Designing a minibinder against an RNA 2',3'-cyclic phosphodiesterase

The target is an RNA 2',3'-cyclic phosphodiesterase from Actinomycetes: MRVFAALTPPATAIDHLEHALLGVRRDDVEWRWVLPDRWHLTLAFYGEVSEFTADRVALRLERVAGRQAPLQLCFAGVGAFDRPSRARVIWAGVRTIADDGSLARLADRCRAAGRRAGVTMPQTDRGFRAHLTLARARTNPVDARGFLAALAGYTGPVWTATHLQLIRSFLGPVPRYETLGSWPLSDGAS

The starting minibinder is: MLEKSDKEKIYESILPSLPGELASKLVEFLYDYFGGNGEPIDFSSISEEDFENFLSQFFKTYR

The predicted pose of the binder on its target:
Amino acid sequence: MRVFAALTPPATAIDHLEHALLGVRRDDVEWRWVLPDRWHLTLAFYGEVSEFTADRVALRLERVAGRQAPLQLCFAGVGAFDRPSRARVIWAGVRTIADDGSLARLADRCRAAGRRAGVTMPQTDRGFRAHLTLARARTNPVDARGFLAALAGYTGPVWTATHLQLIRSFLGPVPRYETLGSWPLSDGAS
Amino acid sequence: MLEKSDKEKIYESILPSLPGELASKLVEFLYDYFGGNGEPIDFSSISEEDFENFLSQFFKTYR
């Protein structure tokens, strides 16, 4: 099964971002837009693993969640991979209100949980670019500079990340997600 | 004088051989798998083993 660790934004943050996108979004000729009910912030990507390994990851993510206070986040600006002039992915930025590196540290702990559960994970030392994928290029790279300029100043409402999730994705014509586990973020309190 | 690593050359040869939506998923997976702070990925800093695992995981997942 294909699994990853994520945070899911609440409806209020989703609706605000979706409204901002409607003002600049074009037809789906160049972009395949991710449906808002599929929006998530990936913390660690574990890839294809056995059910046994997924269960081991879940047990470790529960411990990770139990040692992390809820995070205050907002969507902030937009970006592209791998570059604005020839983009294959456009995304919304996500940052902590405190700007204290806590989201990057949570992502690092989620990756470590995967390694301890037996998932082959790369050693990462470059930090963490928190992002939410908005669209993927359908055929060729797209010049996204106009889109990025139009939303460069976008700032969404503050929202609280309250749960860490382990999500299974199903490949197919219409991608499906199944939540394998969901744990409250709590700093030593249940 | 900076030259592209063998890993970067391999990666850049794979992209045009993929259907466009799959190529876009490979780019997304690169940044999800290796992370980063918004700078282009530096393939010279990625070990041969990590690069091979990245490709193996991608084609195992998206095949």

All structures and binding effects here are computed with a model, not measured.

Step 1. The binder with lysine in place of Glu21 and asparagine in place of Ala23, both in helix 2, is predicted to bind far less avidly than the starting design, which remains the running best. Glu21 forms a salt bridge with target Arg32 and a backbone hydrogen bond with target Arg138, while Ala23 rests against target Arg88. Neither replacement keeps a steady contact, and the binder sits differently. Repulsion between lysine and the arginines is a plausible contributor.

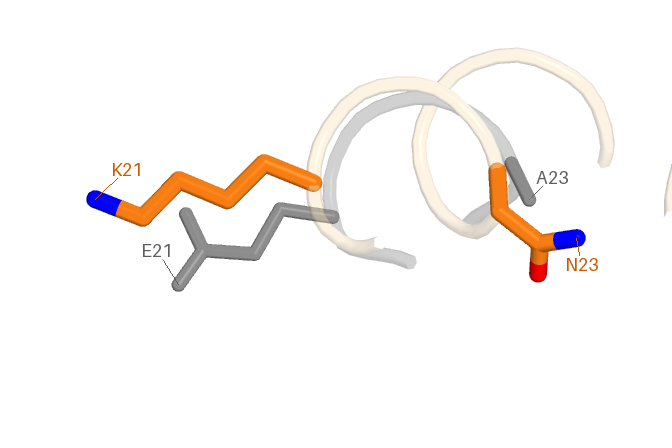
Lysine in place of Glu21 and asparagine in place of Ala23, with the old binder laid onto the new pose; old side chains are gray, new ones orange, and target residues blue, though none is near enough to appear here. Only one of the repeated predictions is pictured each time, with dashes for its possible hydrogen bonds; the text goes by what most predictions agree on, which may be fewer bonds.

Step 2. In the variant with arginine in place of Tyr31 and glutamine in place of Asp42, the binder's predicted hold on the target is weaker. Tyr31 in helix 2 lies against target Phe81 and Asp82; arginine keeps only Phe81, despite a charge that might suit Asp82. The loop swap at 42 gives up a glancing contact with target Arg126. Either loss could matter.

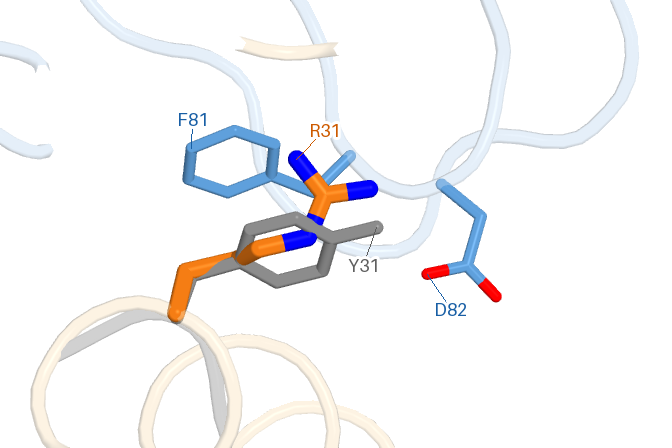
Arginine in place of Tyr31, with target Phe81 and Asp82.

Step 3. For the binder carrying isoleucine in place of Glu28, aspartate in place of Phe29, glycine in place of Asp32 and aspartate in place of Lys60, the modelled association is strongly disfavored relative to the running best. The variant cannot be placed reliably, so only the old contacts offer clues. Glu28 bonds to target Thr133 and Arg136, Phe29 meets target Phe45, and Asp32 hydrogen-bonds to target His131; Lys60 has no steady partner. Stripping so much from helix 2 probably dismantles its binding face.

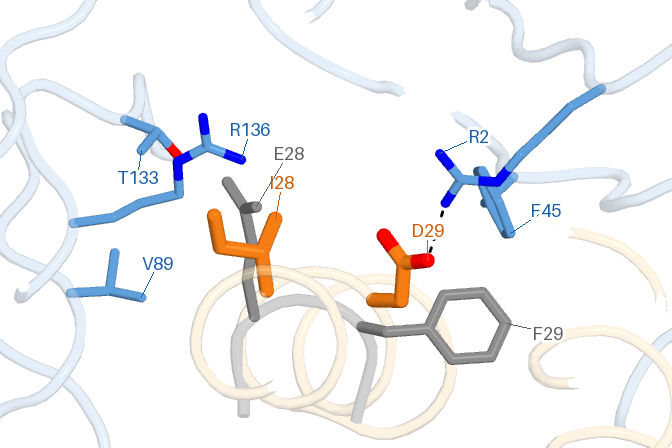
Isoleucine in place of Glu28 and aspartate in place of Phe29, with target Phe45, Val89, Thr133 and Arg136.

Step 4. With leucine in place of Asp32 and serine in place of Thr61, the predicted complex seems more tightly bound. Leucine trades the hydrogen bond to target His131 for packing against target Thr42 and Phe45, which suggests that this patch suits a nonpolar side chain. In helix 3, residue 61 leaves target Arg2 for Phe45 and bonds to the backbone of target Glu48, as binder Gln57 ceases to do. Neither swap can be credited alone, and both enter the running best.

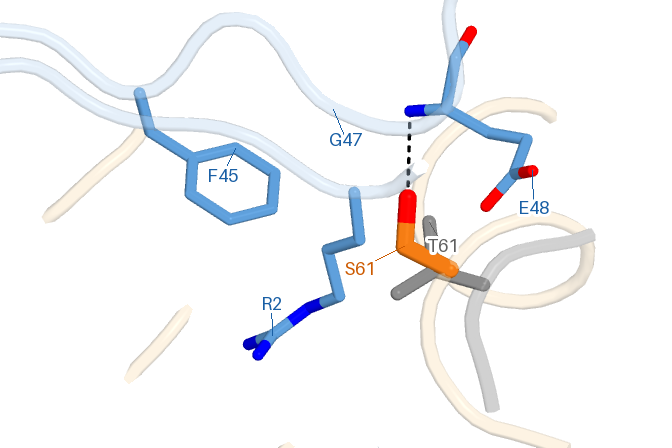
Serine in place of Thr61, with target Arg2, Phe45, Gly47 and Glu48.

Step 5. For lysine in place of Glu21, glutamate in place of Ala23, isoleucine in place of Glu28 and methionine in place of Asn37, the model expects binding to fall sharply. Glu23 gains a salt bridge to target Arg88, and loop residue Met37 lies against target Phe81, Arg129 and His131. These gains apparently cannot repay the lost salt bridges to target Arg32 and Arg136, or the hydrogen bonds lost by binder Gly20 and Ser24.

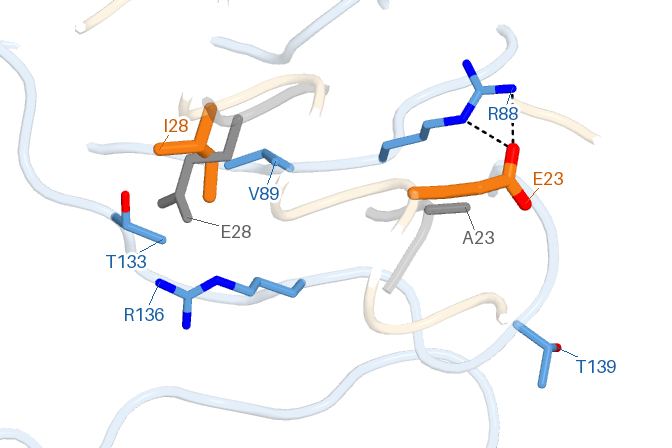
Isoleucine in place of Glu28 and glutamate in place of Ala23, with target Arg88, Val89, Thr133 and Arg136.

Step 6. Relative to the running best, arginine in place of Glu21, alanine in place of both Asn37 and Glu49, and isoleucine in place of Asp50 make the predicted interaction much weaker. Like lysine, Arg21 cannot pair with target Arg32. Ala37 loses a backbone bond to target Arg129, and Ile50 in helix 3 forfeits hydrogen bonds to target Gln123 and Thr124. Position 49 has no steady contact either way, so the other swaps are likelier causes.

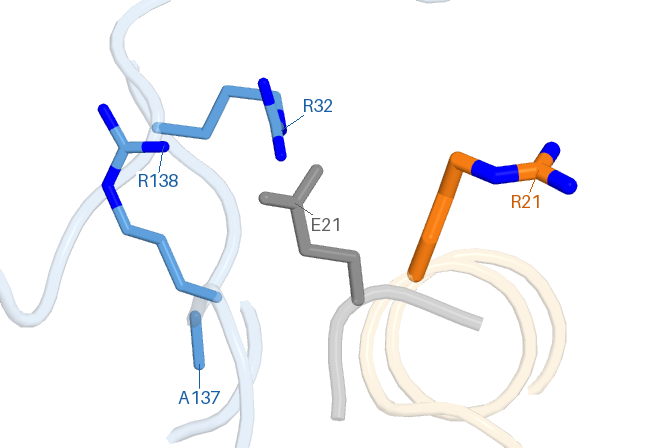
Arginine in place of Glu21, with target Arg32, Ala137 and Arg138.

Step 7. The binder with aspartate in place of Ser24 and threonine in place of Ser61 is expected to bind far less avidly than the running best. No dependable bound arrangement emerges. Ser24 in helix 2 hydrogen-bonds to target Arg88 and the backbone of target Ala137, a site that may be too tight for aspartate despite the positive charge nearby. The other swap undoes part of step 4.

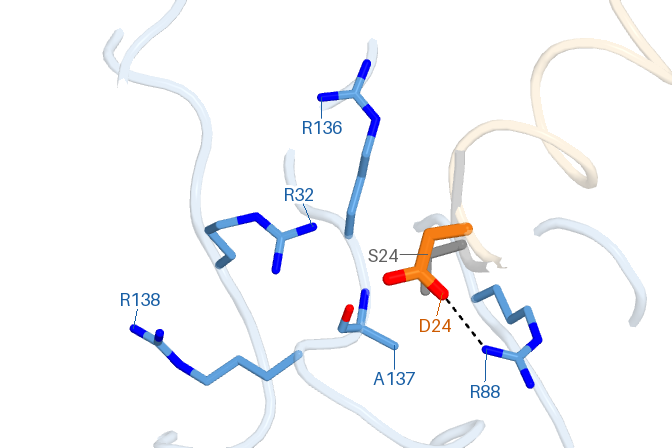
Aspartate in place of Ser24, with target Arg88, Arg136 and Ala137.

Step 8. In the variant with aspartate in place of Lys25 and leucine in place of Phe29, the binder's computed hold is essentially unchanged. Asp25 adds a salt bridge from helix 2 to target Arg136, and leucine still covers target Phe45, suggesting that position 29 can do without a ring. Contacts elsewhere are both gained and lost, perhaps cancelling out. The swaps are not carried forward.

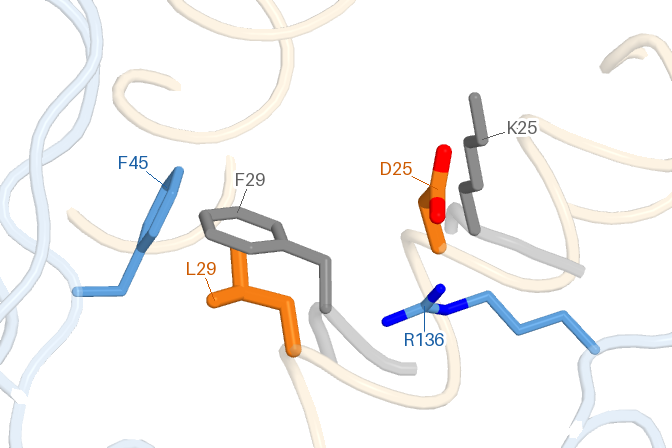
Leucine in place of Phe29 and aspartate in place of Lys25, with target Phe45 and Arg136.

Step 9. For the binder carrying aspartate in place of Ser24, leucine in place of Val27, tyrosine in place of Asp50 and glycine in place of Tyr62, the predicted association is strongly disfavored. Its position on the target is uncertain. Larger side chains may crowd the sites where Ser24 and Val27 meet target Arg88 and Asp50 meets the target's Pro122 to Thr124 loop, while glycine removes the side chain that engages target Arg2.

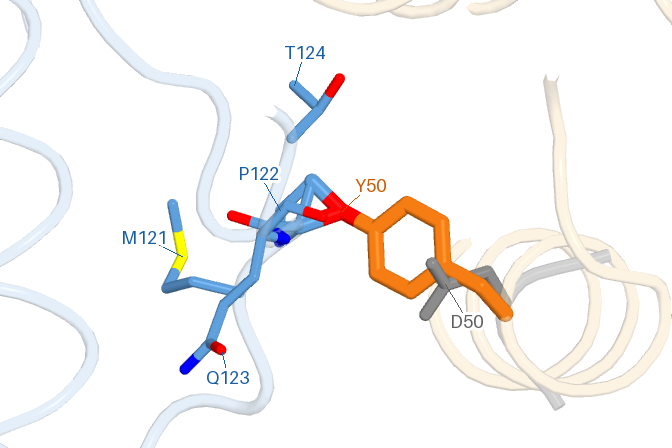
Tyrosine in place of Asp50, with target Met121, Pro122, Gln123 and Thr124.

Step 10. With methionine in place of Leu32 and tryptophan in place of Ile46, the modelled complex seems more loosely bound. Methionine touches target Thr42 and Phe45 just as leucine does. The loop tryptophan loses a faint contact with target Thr124, and binder Asp50 slips off target Pro122. These modest changes do not clearly explain the result.

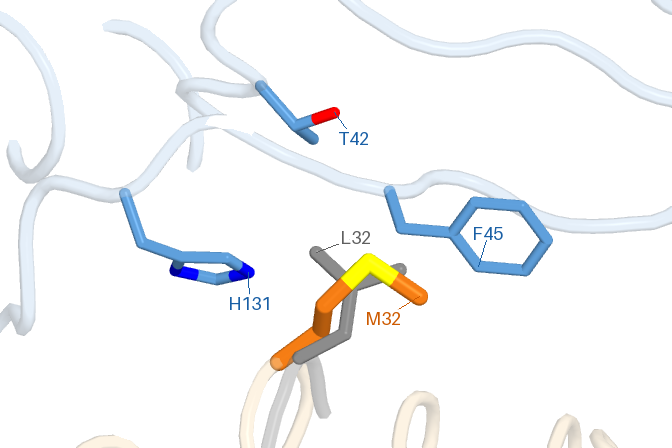
Methionine in place of Leu32, with target Thr42, Phe45 and His131.

Step 11. For isoleucine in place of Glu28 and tryptophan in place of Ile46, the model expects binding to fall steeply. It finds no convincing way to seat the binder. Isoleucine can supply neither the hydrogen bond to target Thr133 nor the salt bridge to target Arg136. Because Trp46 accompanies a milder loss in step 10, suspicion falls mainly on position 28.

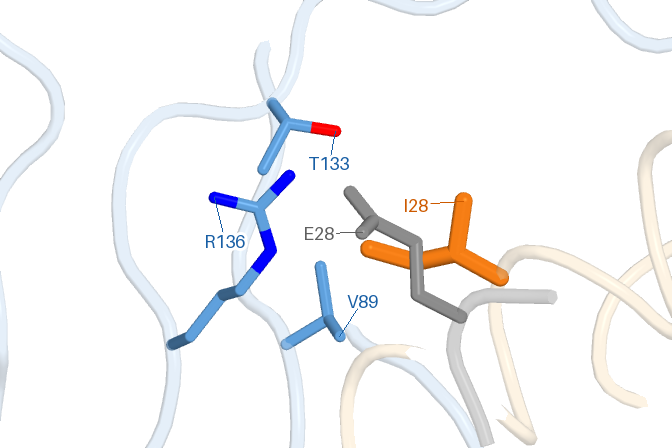
Isoleucine in place of Glu28, with target Val89, Thr133 and Arg136.

Step 12. Relative to the running best, aspartate in place of Glu28, histidine in place of Tyr31, aspartate in place of Glu39 and leucine in place of Gln57 make the predicted interaction stronger. The shorter acid at 28 keeps its partners and adds a hydrogen bond to target His131. His31 stays against target Phe81 while bonding to target Asp82, which binder Tyr11 now also engages. Loop residue Asp39 gains a salt bridge to target Arg129, and Leu57 in helix 3 settles against target Phe45 and Tyr46. Each match is chemically sensible, but their shares cannot be separated. All four swaps join the running best.

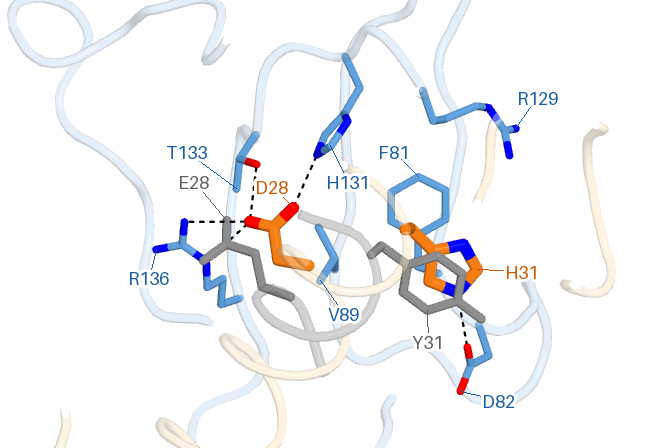
Aspartate in place of Glu28 and histidine in place of Tyr31, with target Phe81, Asp82, His131, Thr133 and Arg136.

Step 13. The binder with phenylalanine in place of both Tyr11 and Leu15, glycine in place of Phe34 and aspartate in place of Asn53 is predicted to bind far less avidly than the running best. Its placement is unresolved. In helix 1, Phe11 lacks the hydroxyl for bonding to target Asp82, which Leu15 only grazes. Glycine removes the ring resting on target Pro122, and Asp53 brings charge to a site against target Thr120 and Met121. Any of these could contribute.

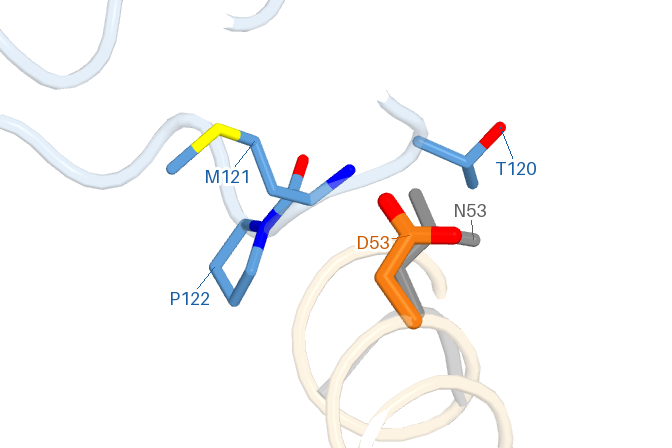
Aspartate in place of Asn53, with the variant laid onto the earlier design's pose beside target Thr120, Met121 and Pro122.

Step 14. In the variant with tyrosine in place of Asp28 and valine in place of Asp50, the binder's predicted hold is much weaker. Tyrosine reaches target Thr42 and His131 but abandons target Thr133 and Arg136. Valine leans on target Pro122 and Gln123 without hydrogen-bonding to that loop's backbone. The new contacts appear to be poor substitutes for those of the acids.

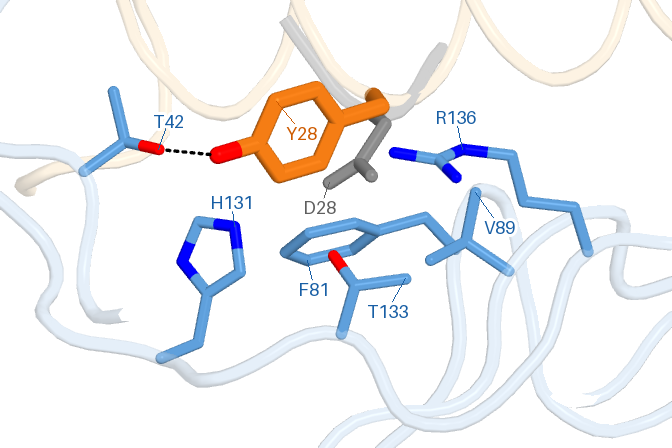
Tyrosine in place of Asp28, with target Thr42, His131, Thr133 and Arg136.

Step 15. For the binder carrying tyrosine in place of Asp28 and leucine in place of Phe34, the computed association is strongly disfavored relative to the running best. No trustworthy structure of the complex results. A bulky neutral ring again replaces the partner of target Arg136, a likely cause, although leucine may also fit target Pro122 less well than phenylalanine.

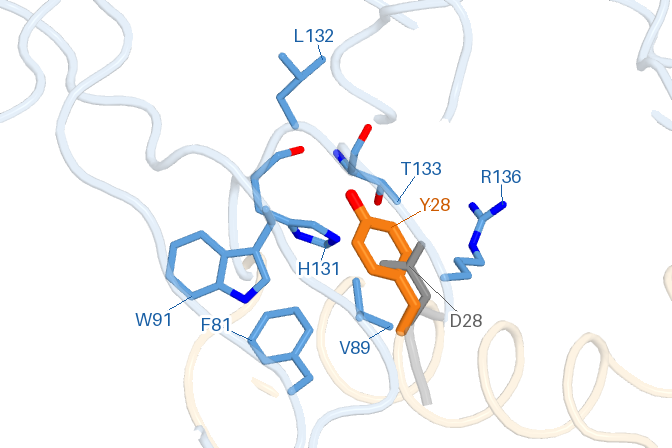
Tyrosine in place of Asp28, with the variant laid onto the earlier design's pose beside target Val89, His131, Thr133 and Arg136.

Step 16. With glutamate in place of Leu32 and serine in place of Asp50, the predicted complex seems far more loosely bound. In the running best, Leu32 nestles against target Thr42, Phe128 and His131, where burying a charge is probably costly. The variant sits differently, with the Glu32 backbone bonding to target Arg2 and Ser50 finding no lasting partner.

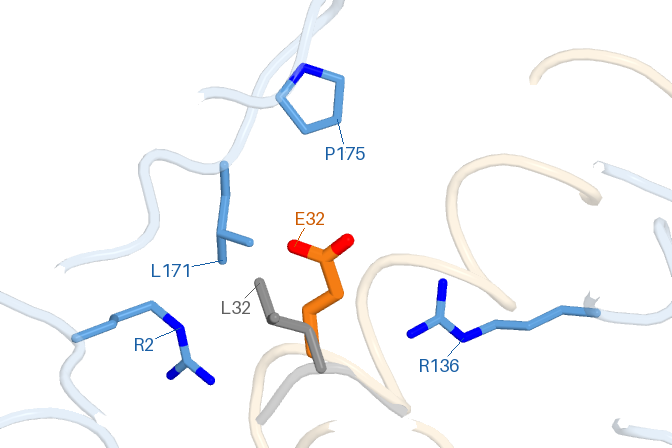
Glutamate in place of Leu32, with the old binder laid onto the new pose beside target Arg2, Arg136, Leu171 and Pro175.

The best design overall comes from step 12, retains the swaps of step 4, and is predicted to bind far better than the start: MLEKSDKEKIYESILPSLPGELASKLVDFLHLYFGGNGDPIDFSSISEEDFENFLSLFFKSYR

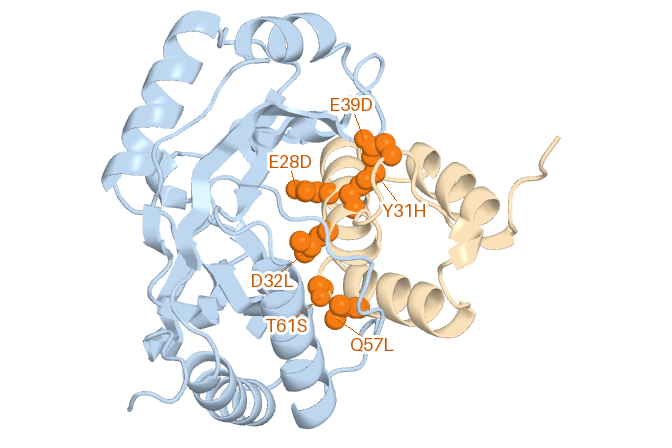
The whole final complex, with the target pale blue, the binder pale orange, and side chains that differ from the start as orange spheres.

The predictions favor a binder whose helix 2 meets the target's arginines with well-placed acids: Glu21 for target Arg32 and Asp28 for target Arg136, supported by loop residue Asp39 for target Arg129. They also favor a small polar serine at 24, a hydrogen-bonding ring at 31 for target Phe81 and Asp82, leucine at 32, and nonpolar side chains at 27, 29 and 34. In helix 3, the favored design has Asp50 bonding to the backbone of target Gln123 and Thr124, with Leu57 and a small Ser61 beside target Phe45. Because swaps are always made in groups, these preferences are inferences. The predictions argue against a positive charge at 21, aspartate at 24, glutamate at 32, and replacing the acid at 28 or 50 with a neutral side chain.